# A helical minibinder against a cyanobacterial HTH HARE-type domain protein

The starting design is a 68-residue minibinder that lays two helices against an HTH HARE-type domain-containing protein from Cyanobacteriota. Helix 1 touches both the target's N-terminal helix and its C-terminal region, while helix 2 runs mainly along the N-terminal helix.

Target: MSSILTKDLKSNLEETRSRLLSERQALIQAAQSEAEAELDKTLQYIEQLLGASGDSAPSAPAASTASPKATKAPAKSKAKAAAPVAAEPKKAKGRKSSKSFDASVLKSEFKSLKAMQAIVEVLGSAKEPLSIDDLIDQIYDPFDPAEMSKARMSVAITTKHAERRGLLKKVQDNPSRFQAV

Starting design: SREERRRIRRQLIRLYIVLLKAKRFLLRIAYNLSRQEGPDYDLIRRINEIIRDIDIQLDQVEEQIRRV

Structure prediction before any mutation:
């Protein structure tokens, strides 16, 4: 192979370029709509919080506060007394159910990629060499901490495969750090 | 020559990374379009066709990197 691109690869890239140019405006518009929707959700949530913490509708059913059970239907306020608990319910289960480490815990932005591809992309975008733990943090959702050894082994093996394929190299020992190229 | 092979390998790795980023961008756009009311299914189909082409190109680039 004397040139950087084979004939087939060059032809496929030219076709991809043509399709991307053809779809350029539609892709830009779709990306803009997504950003606007995400911003609107964020603003709405902030406004909800600020309104809720605001002020002061005087809790003037205060008269009801004269009685501790005032209608303690303000049980909601009791719910508030359970607030220590309540703040947590939404943790909507924050952990991904503490499942075992496996390929399914790739972050959503990488689920369409193989783990090796995710590692290579992260290293290609990084400004400095990254360790195995840095790679885990950047490409996987939280998982059961007891599985961390398994995650380190998996990423180390995958990184070694990528190094053998020439996609990255180790540039530091103790701790090992890797860089694309 | 050795230096030429290293230069070619670096360029192929760079192309590989650019294709990965393009694939992720297109997947995100297709996903968000599919969640809109009244999705533009023809655009989504065309985006998915480009993604499939990129997957083929990723395989081709990996093979060329191995041969260099």
């Amino acid at each position: 192979m004397s040139s950087i691109l084979t004939k087939d690869l060059k032809s496929n890239l030219e076709e991809t370029r043509s399709r991307l140019l053809s779809e350029r405006q539609a892709l830009i518009q779709a990306a803009q709509s997504e950003a606007e929707a995400e911003l609107d959700k964020t603003l709405q949530y902030i406004e909800q919080l600020l309104g809720a913490s605001g002020d002061s509708a005087p809790s003037a059913p205060a008269a009801s506060t004269a009685s501790p059970k005032a209608t303690k239907a303000p049980a909601k306020s009791k719910a508030k007394a359970a607030a220590p608990v309540a703040a947590e319910p939404k943790k909507a289960k924050g952990r991904k159910s503490s499942k075992s480490f496996d390929a399914s815990v790739l972050k959503s932005e990488f689920k369409s990629l193989k783990a090796m591809q995710a590692i290579v992309e992260v290293l290609g975008s990084a400004k400095e060499p990254l360790s195995i733990d840095d790679l885990i943090d950047q490409i996987y959702d939280p998982f059961d901490p007891a599985e961390m050894s398994k995650a380190r082994m998996s990423v180390a093996i995958t990184t070694k495969h990528a190094e053998r394929r020439g996609l990255l190299k180790k540039v530091q020992d103790n701790p090992s750090r890797f860089q694309a190229v | 020559s050795r230096e030429e092979r290293r230069r070619i390998r670096r360029q192929l790795i760079r192309l590989y990374i650019v294709l990965l980023k393009a694939k992720r961008f297109l997947l995100r756009i297709a996903y968000n379009l599919s969640r809109q009311e009244g999705p533009d299914y023809d655009l989504i189909r065309r985006i998915n066709e480009i993604i499939r082409d990129i997957d083929i190109q990723l395989d081709q680039v990996e093979e060329q990197i191995r041969r260099v």

All structures and outcomes here come from computation, not experiment. Each variant is made from, and compared with, the best design so far, called the reference.

## The target's N-terminal helix, S112 loop and V120 patch

E49L replaces a helix 2 glutamate that forms a salt bridge with target R19. With it in place, the target is predicted to be engaged about as well as by the reference. Leucine only grazes R19, so that salt bridge seems dispensable. The substitution is not kept.

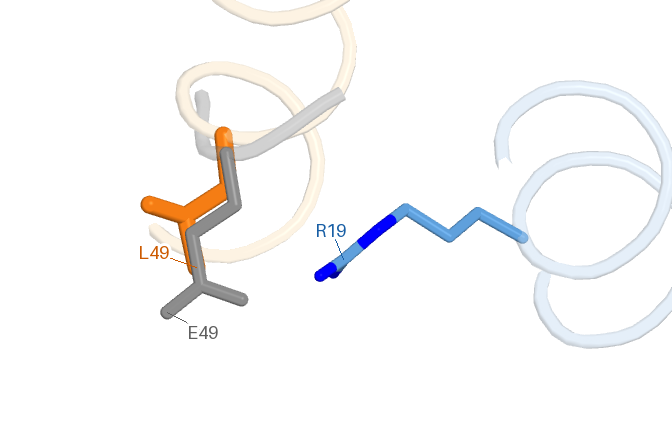
E49L beside target R19, with the old side chain in gray, the new one in orange and the target residue in blue. Here and below, any dashes link polar atoms that lie close in one sampled model; only those that persist from model to model count as bonds in the text.

L27Q changes a helix 1 leucine resting on target S112, in a loop. It is predicted to preserve affinity and is set aside. Glutamine also rests on S112, suggesting that this contact does not require a hydrophobic side chain.

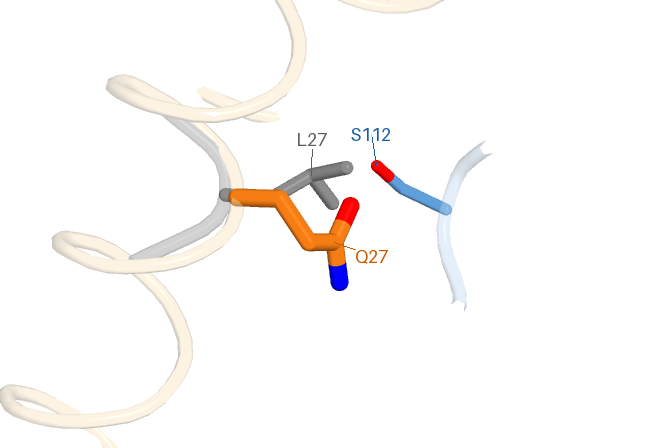
L27Q beside target S112.

I17M alters a helix 1 residue that packs against target V120. Introduced into the binder, it leaves the computed affinity about the same, and I17 stays. Methionine still reaches V120 and apparently offers comparable hydrophobic cover, although binder L20 and R24 lose some packing.

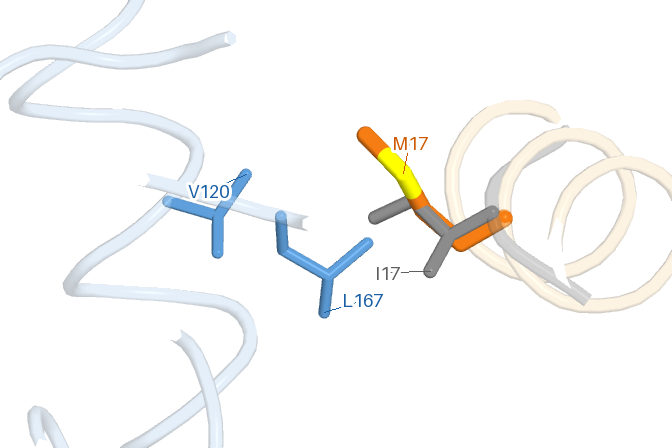
I17M with target V120 and L167, the old binder overlaid on the new pose.

I29V shortens a helix 1 side chain lying against target A30 and A31. Carrying it, the design is expected to bind much like the reference, which stands. Valine only brushes target L27 and A30, so snug packing here may matter little.

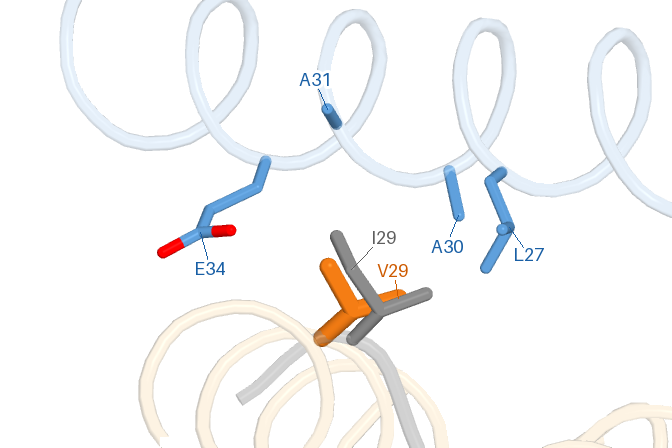
I29V with target L27, A30, A31 and E34.

L27H puts histidine in place of the leucine on target S112. This substitution is predicted to strongly favor binding, and the variant becomes the reference. Histidine packs against the same serine, while binder R24 loses its salt bridge to target E109. A flat, polar ring may suit this loop, but the contacts do not explain so large a gain.

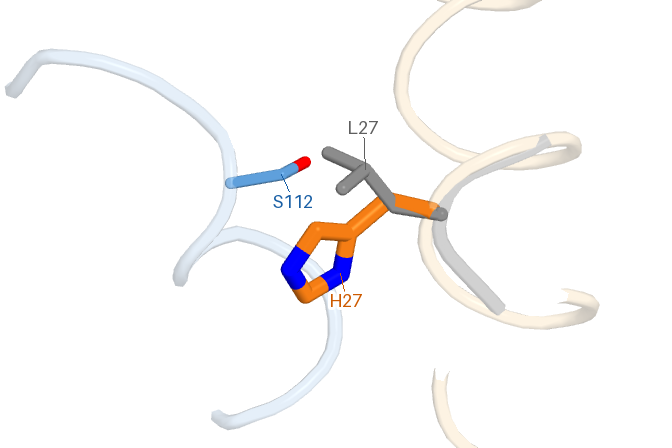
L27H beside target S112.

## Helix 1 against both ends of the target

K21N replaces a lysine that lies against target E121 and hydrogen-bonds to target S125. With it in place, modelled engagement is far worse than the reference's, so K21 stays. Only a backbone hydrogen bond to E121 is seen here now. Asparagine probably lacks both the reach for S125 and the charge to complement E121.

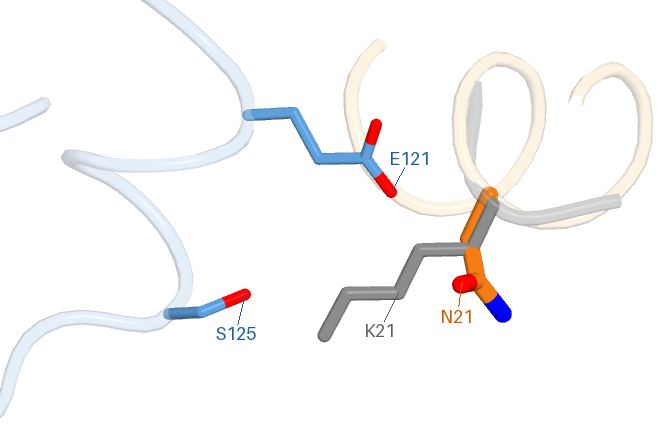
K21N with target E121 and S125.

Q11F changes a glutamine that touches target I4. Compared with the reference, it is predicted to enhance affinity, and it is carried forward with H27. The ring meets target M1 as well as I4, and binder I13 gains contact with target A180. An aromatic side chain plausibly covers the target's hydrophobic N-terminus better than an amide does.

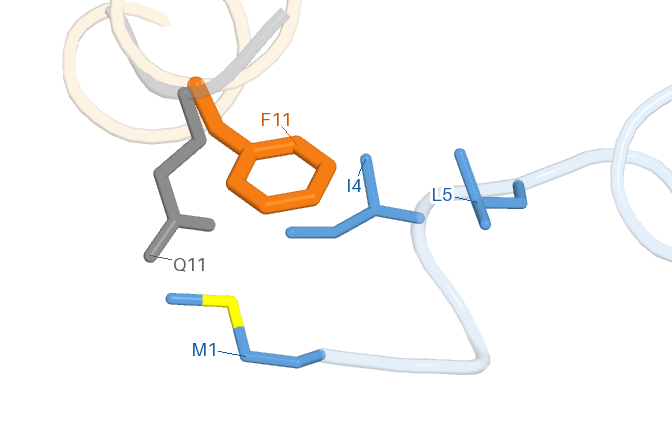
Q11F with target M1, I4 and L5.

I13F enlarges a residue nestled against target L167, A180 and V181. It gives a computed affinity that is severely compromised, and it is dropped. The ring keeps A180 but trades the others for target V120 and G124, while binder K21 loses its hold on target E121 and S125. The extra bulk probably disturbs the surrounding fit.

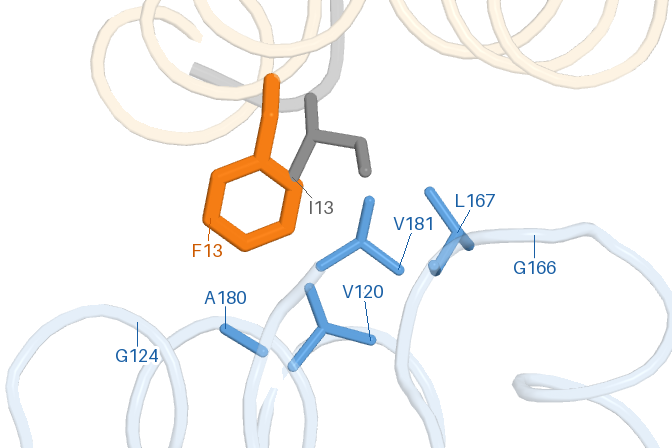
I13F among target V120, G124, L167, A180 and V181.

Y16M replaces a tyrosine spanning target V120 and L167. Carrying it, the design is expected to be a much weaker binder, so Y16 stays. Methionine reaches only L167, binder I17 comes off V120, and binder E62 loses its salt bridge to target R165. The broad ring may brace this patch in a way a flexible chain cannot.

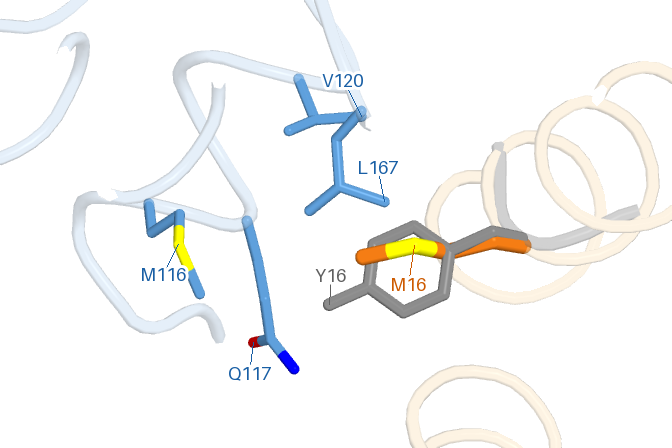
Y16M with target M116, Q117, V120 and L167.

## Helix 2 and the target's terminal segments

I54Q changes a helix 2 isoleucine that only skims target T16. It is predicted to disfavor binding and is discarded. Glutamine finds no stable target contact, and several helix 1 contacts go, including binder L15 on target L13. Isoleucine may therefore serve mainly to hold the binder's helices together.

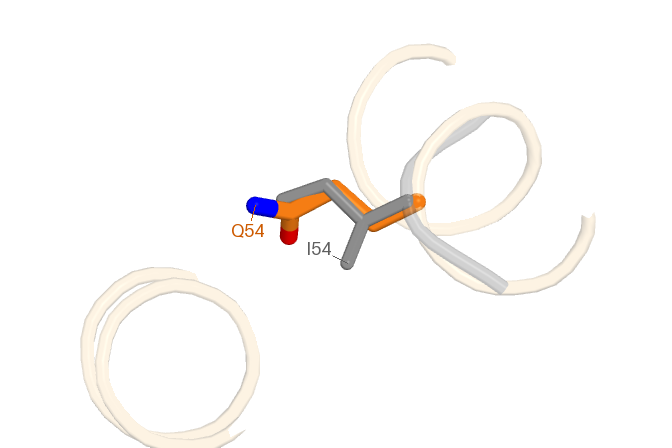
I54Q, with the old binder overlaid on the new pose.

Q57A trims a helix 2 glutamine that packs against target L9, N12 and L13 and hydrogen-bonds to target T16 and the N12 backbone. With it in place, predicted engagement roughly matches the reference, which is retained. Alanine makes only faint contact, but binder L19 now meets target L13, and binder D53 gains a backbone hydrogen bond with N12. These may offset the loss.

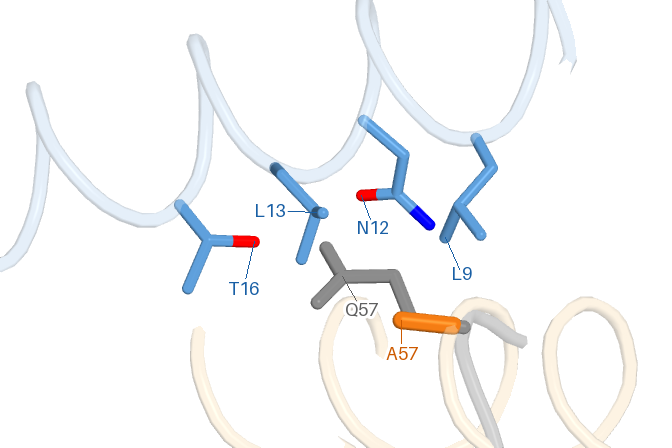
Q57A with target L9, N12, L13 and T16.

Q57V swaps that same hydrogen-bonding glutamine for valine. It is predicted to reduce affinity and is not kept. Valine packs against target N12 and L13 without the hydrogen bonds. Since alanine lacks them too, the likelier cause is valine's branched shape, which suits a helix less well and may shift the fit.

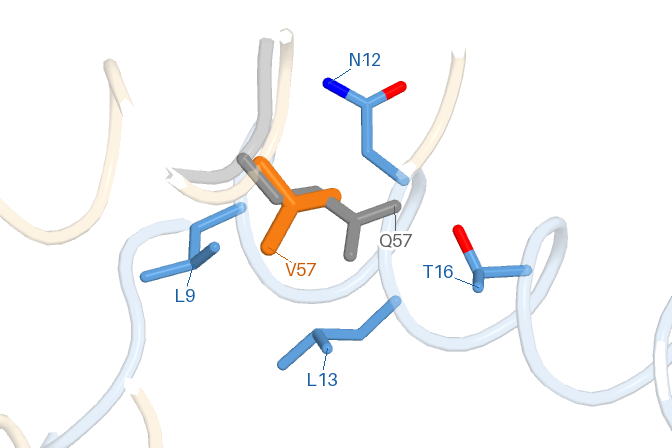
Q57V with target L9, N12, L13 and T16.

Q64V, near the end of helix 2, replaces a glutamine that touches target T6 and hydrogen-bonds to the backbone of target I4 and T6. The modelled affinity is conserved, and Q64 stays. Valine sits only loosely by target I4, T6 and L9, so those bonds seem to add little, perhaps because water can replace them.

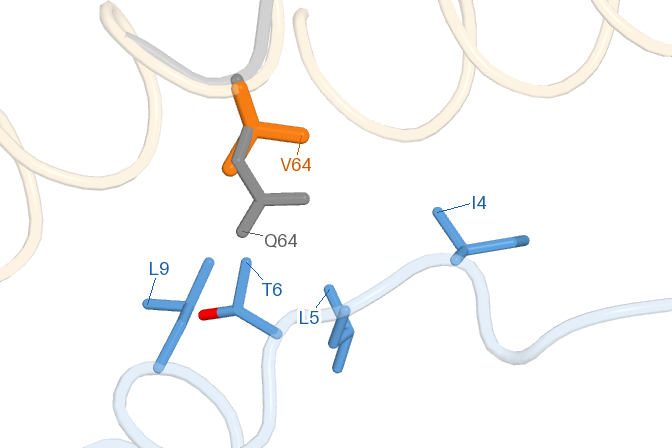
Q64V with target I4, L5, T6 and L9.

R10Y, over on helix 1, changes an arginine leaning on the target's C-terminal V181. Carrying it, the design is predicted to bind more weakly, so R10 stays. Tyrosine hardly reaches V181, and binder I13 loses target A180. A long, flexible, positive side chain may follow this chain end better than a stiff ring.

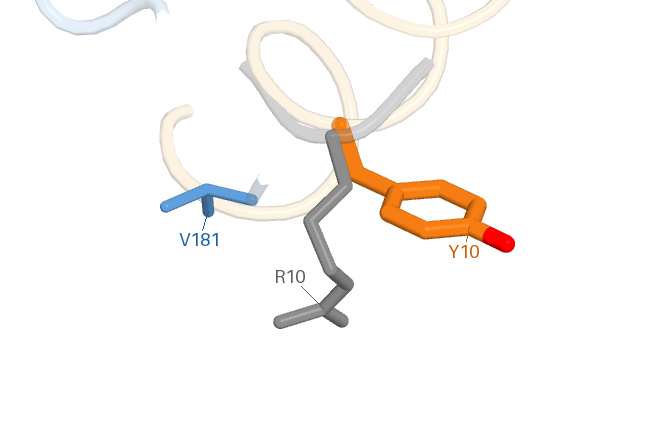
R10Y beside target V181.

Q60Y replaces a helix 2 glutamine that packs against target L9 and hydrogen-bonds to target N12. It disfavors binding in the prediction and is dropped. Tyrosine keeps L9 but bonds to target T6 instead, and binder Q57 loses its own contact with L9. The ring may be too large to preserve the local arrangement.

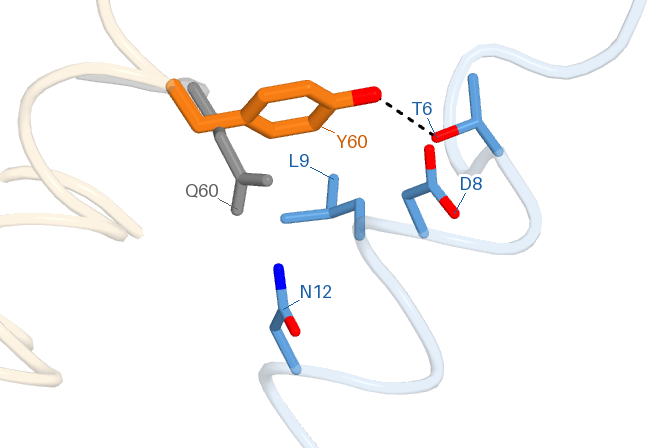
Q60Y with target T6, D8, L9 and N12.

## Along helix 1

L19P puts proline at a mid-helix position in light contact with target L13. With it in place, the target is predicted to be engaged far less well, and L19 stays. Proline makes no lasting target contact, and binder K23 stops packing against target S112. Lacking a backbone NH, proline probably distorts the helix.

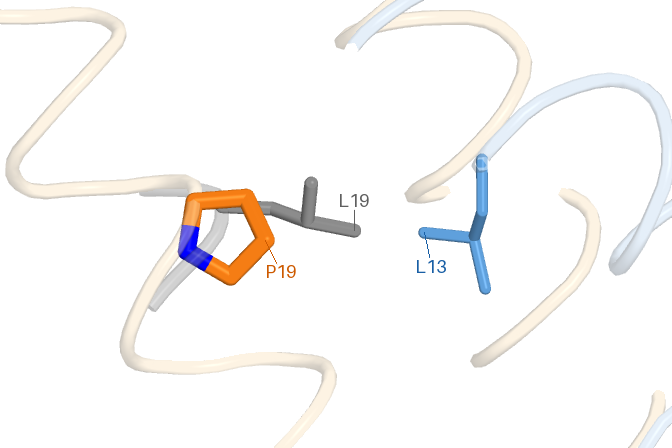
L19P beside target L13.

H27Q exchanges the histidine resting on target S112 for glutamine. Compared with the reference, it is predicted to reduce affinity sharply, so H27 stays. Glutamine still touches S112 and even hydrogen-bonds to it, though binder K23 loses its packing there. Glutamine earlier did no better than leucine, which points to something specific about the histidine ring beyond polarity.

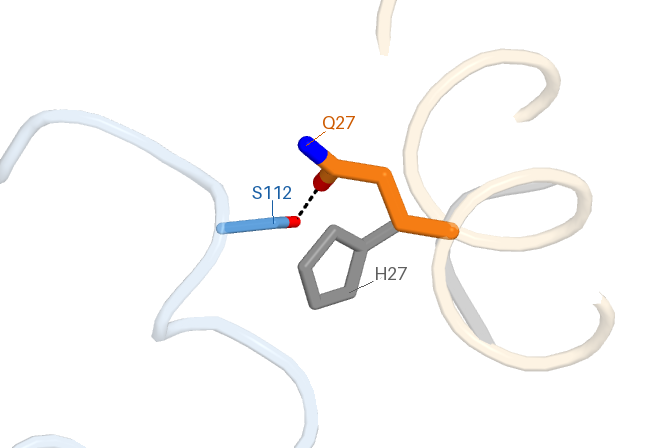
H27Q beside target S112.

I13V removes one carbon from the side chain lying against target L167, A180 and V181. Introduced into the binder, it gives an improved computed affinity and is carried forward. Valine keeps L167 and V181 and gives up A180, while binder R9 now reaches V181. Together with the phenylalanine result, this suggests that a smaller side chain lets the helix settle more comfortably.

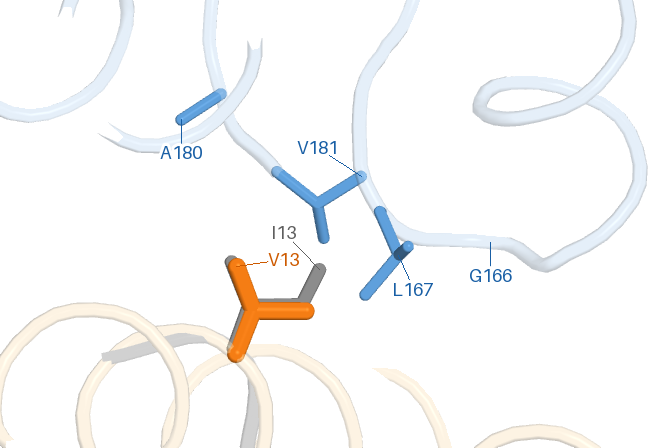
I13V with target G166, L167, A180 and V181.

## The interface as a whole

The best design is Q11F+I13V+L27H, predicted to bind far better than the starting design, with a confidently modelled interface.

Final design: SREERRRIRRFLVRLYIVLLKAKRFLHRIAYNLSRQEGPDYDLIRRINEIIRDIDIQLDQVEEQIRRV

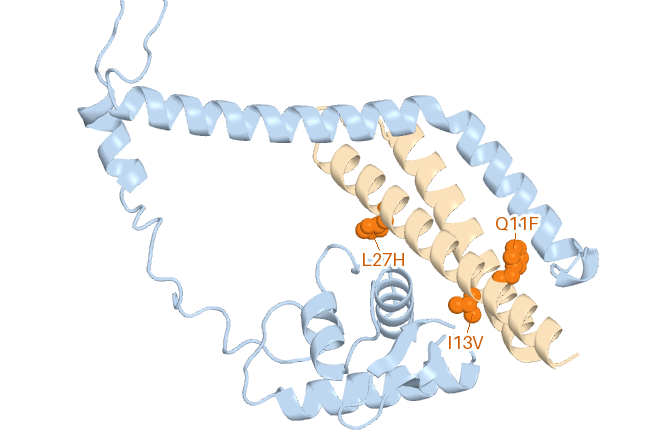
The final complex, with the target in pale blue, the binder in pale orange and the side chains that differ from the start as orange spheres.

The predictions favor a binder whose helix 1 is closely fitted to the target. That means phenylalanine at position 11 against target I4, a small hydrophobic residue at 13 against target L167 and V181, and histidine at 27 on target S112. They also favor keeping binder R10 by target V181, the Y16 ring across target V120 and L167, and the long, positive K21 by target E121 and S125.

On helix 2, they favor hydrophobic I54 and hydrogen-bonding Q60. Several polar contacts look optional, since E49L, Q57A and Q64V are each tolerated, as are the conservative I17M and I29V on helix 1. The changes they argue against are bulky rings at binder positions 10, 13 and 60, valine at 57, glutamine at 27 or 54, asparagine at 21, methionine at 16, and proline in the middle of helix 1.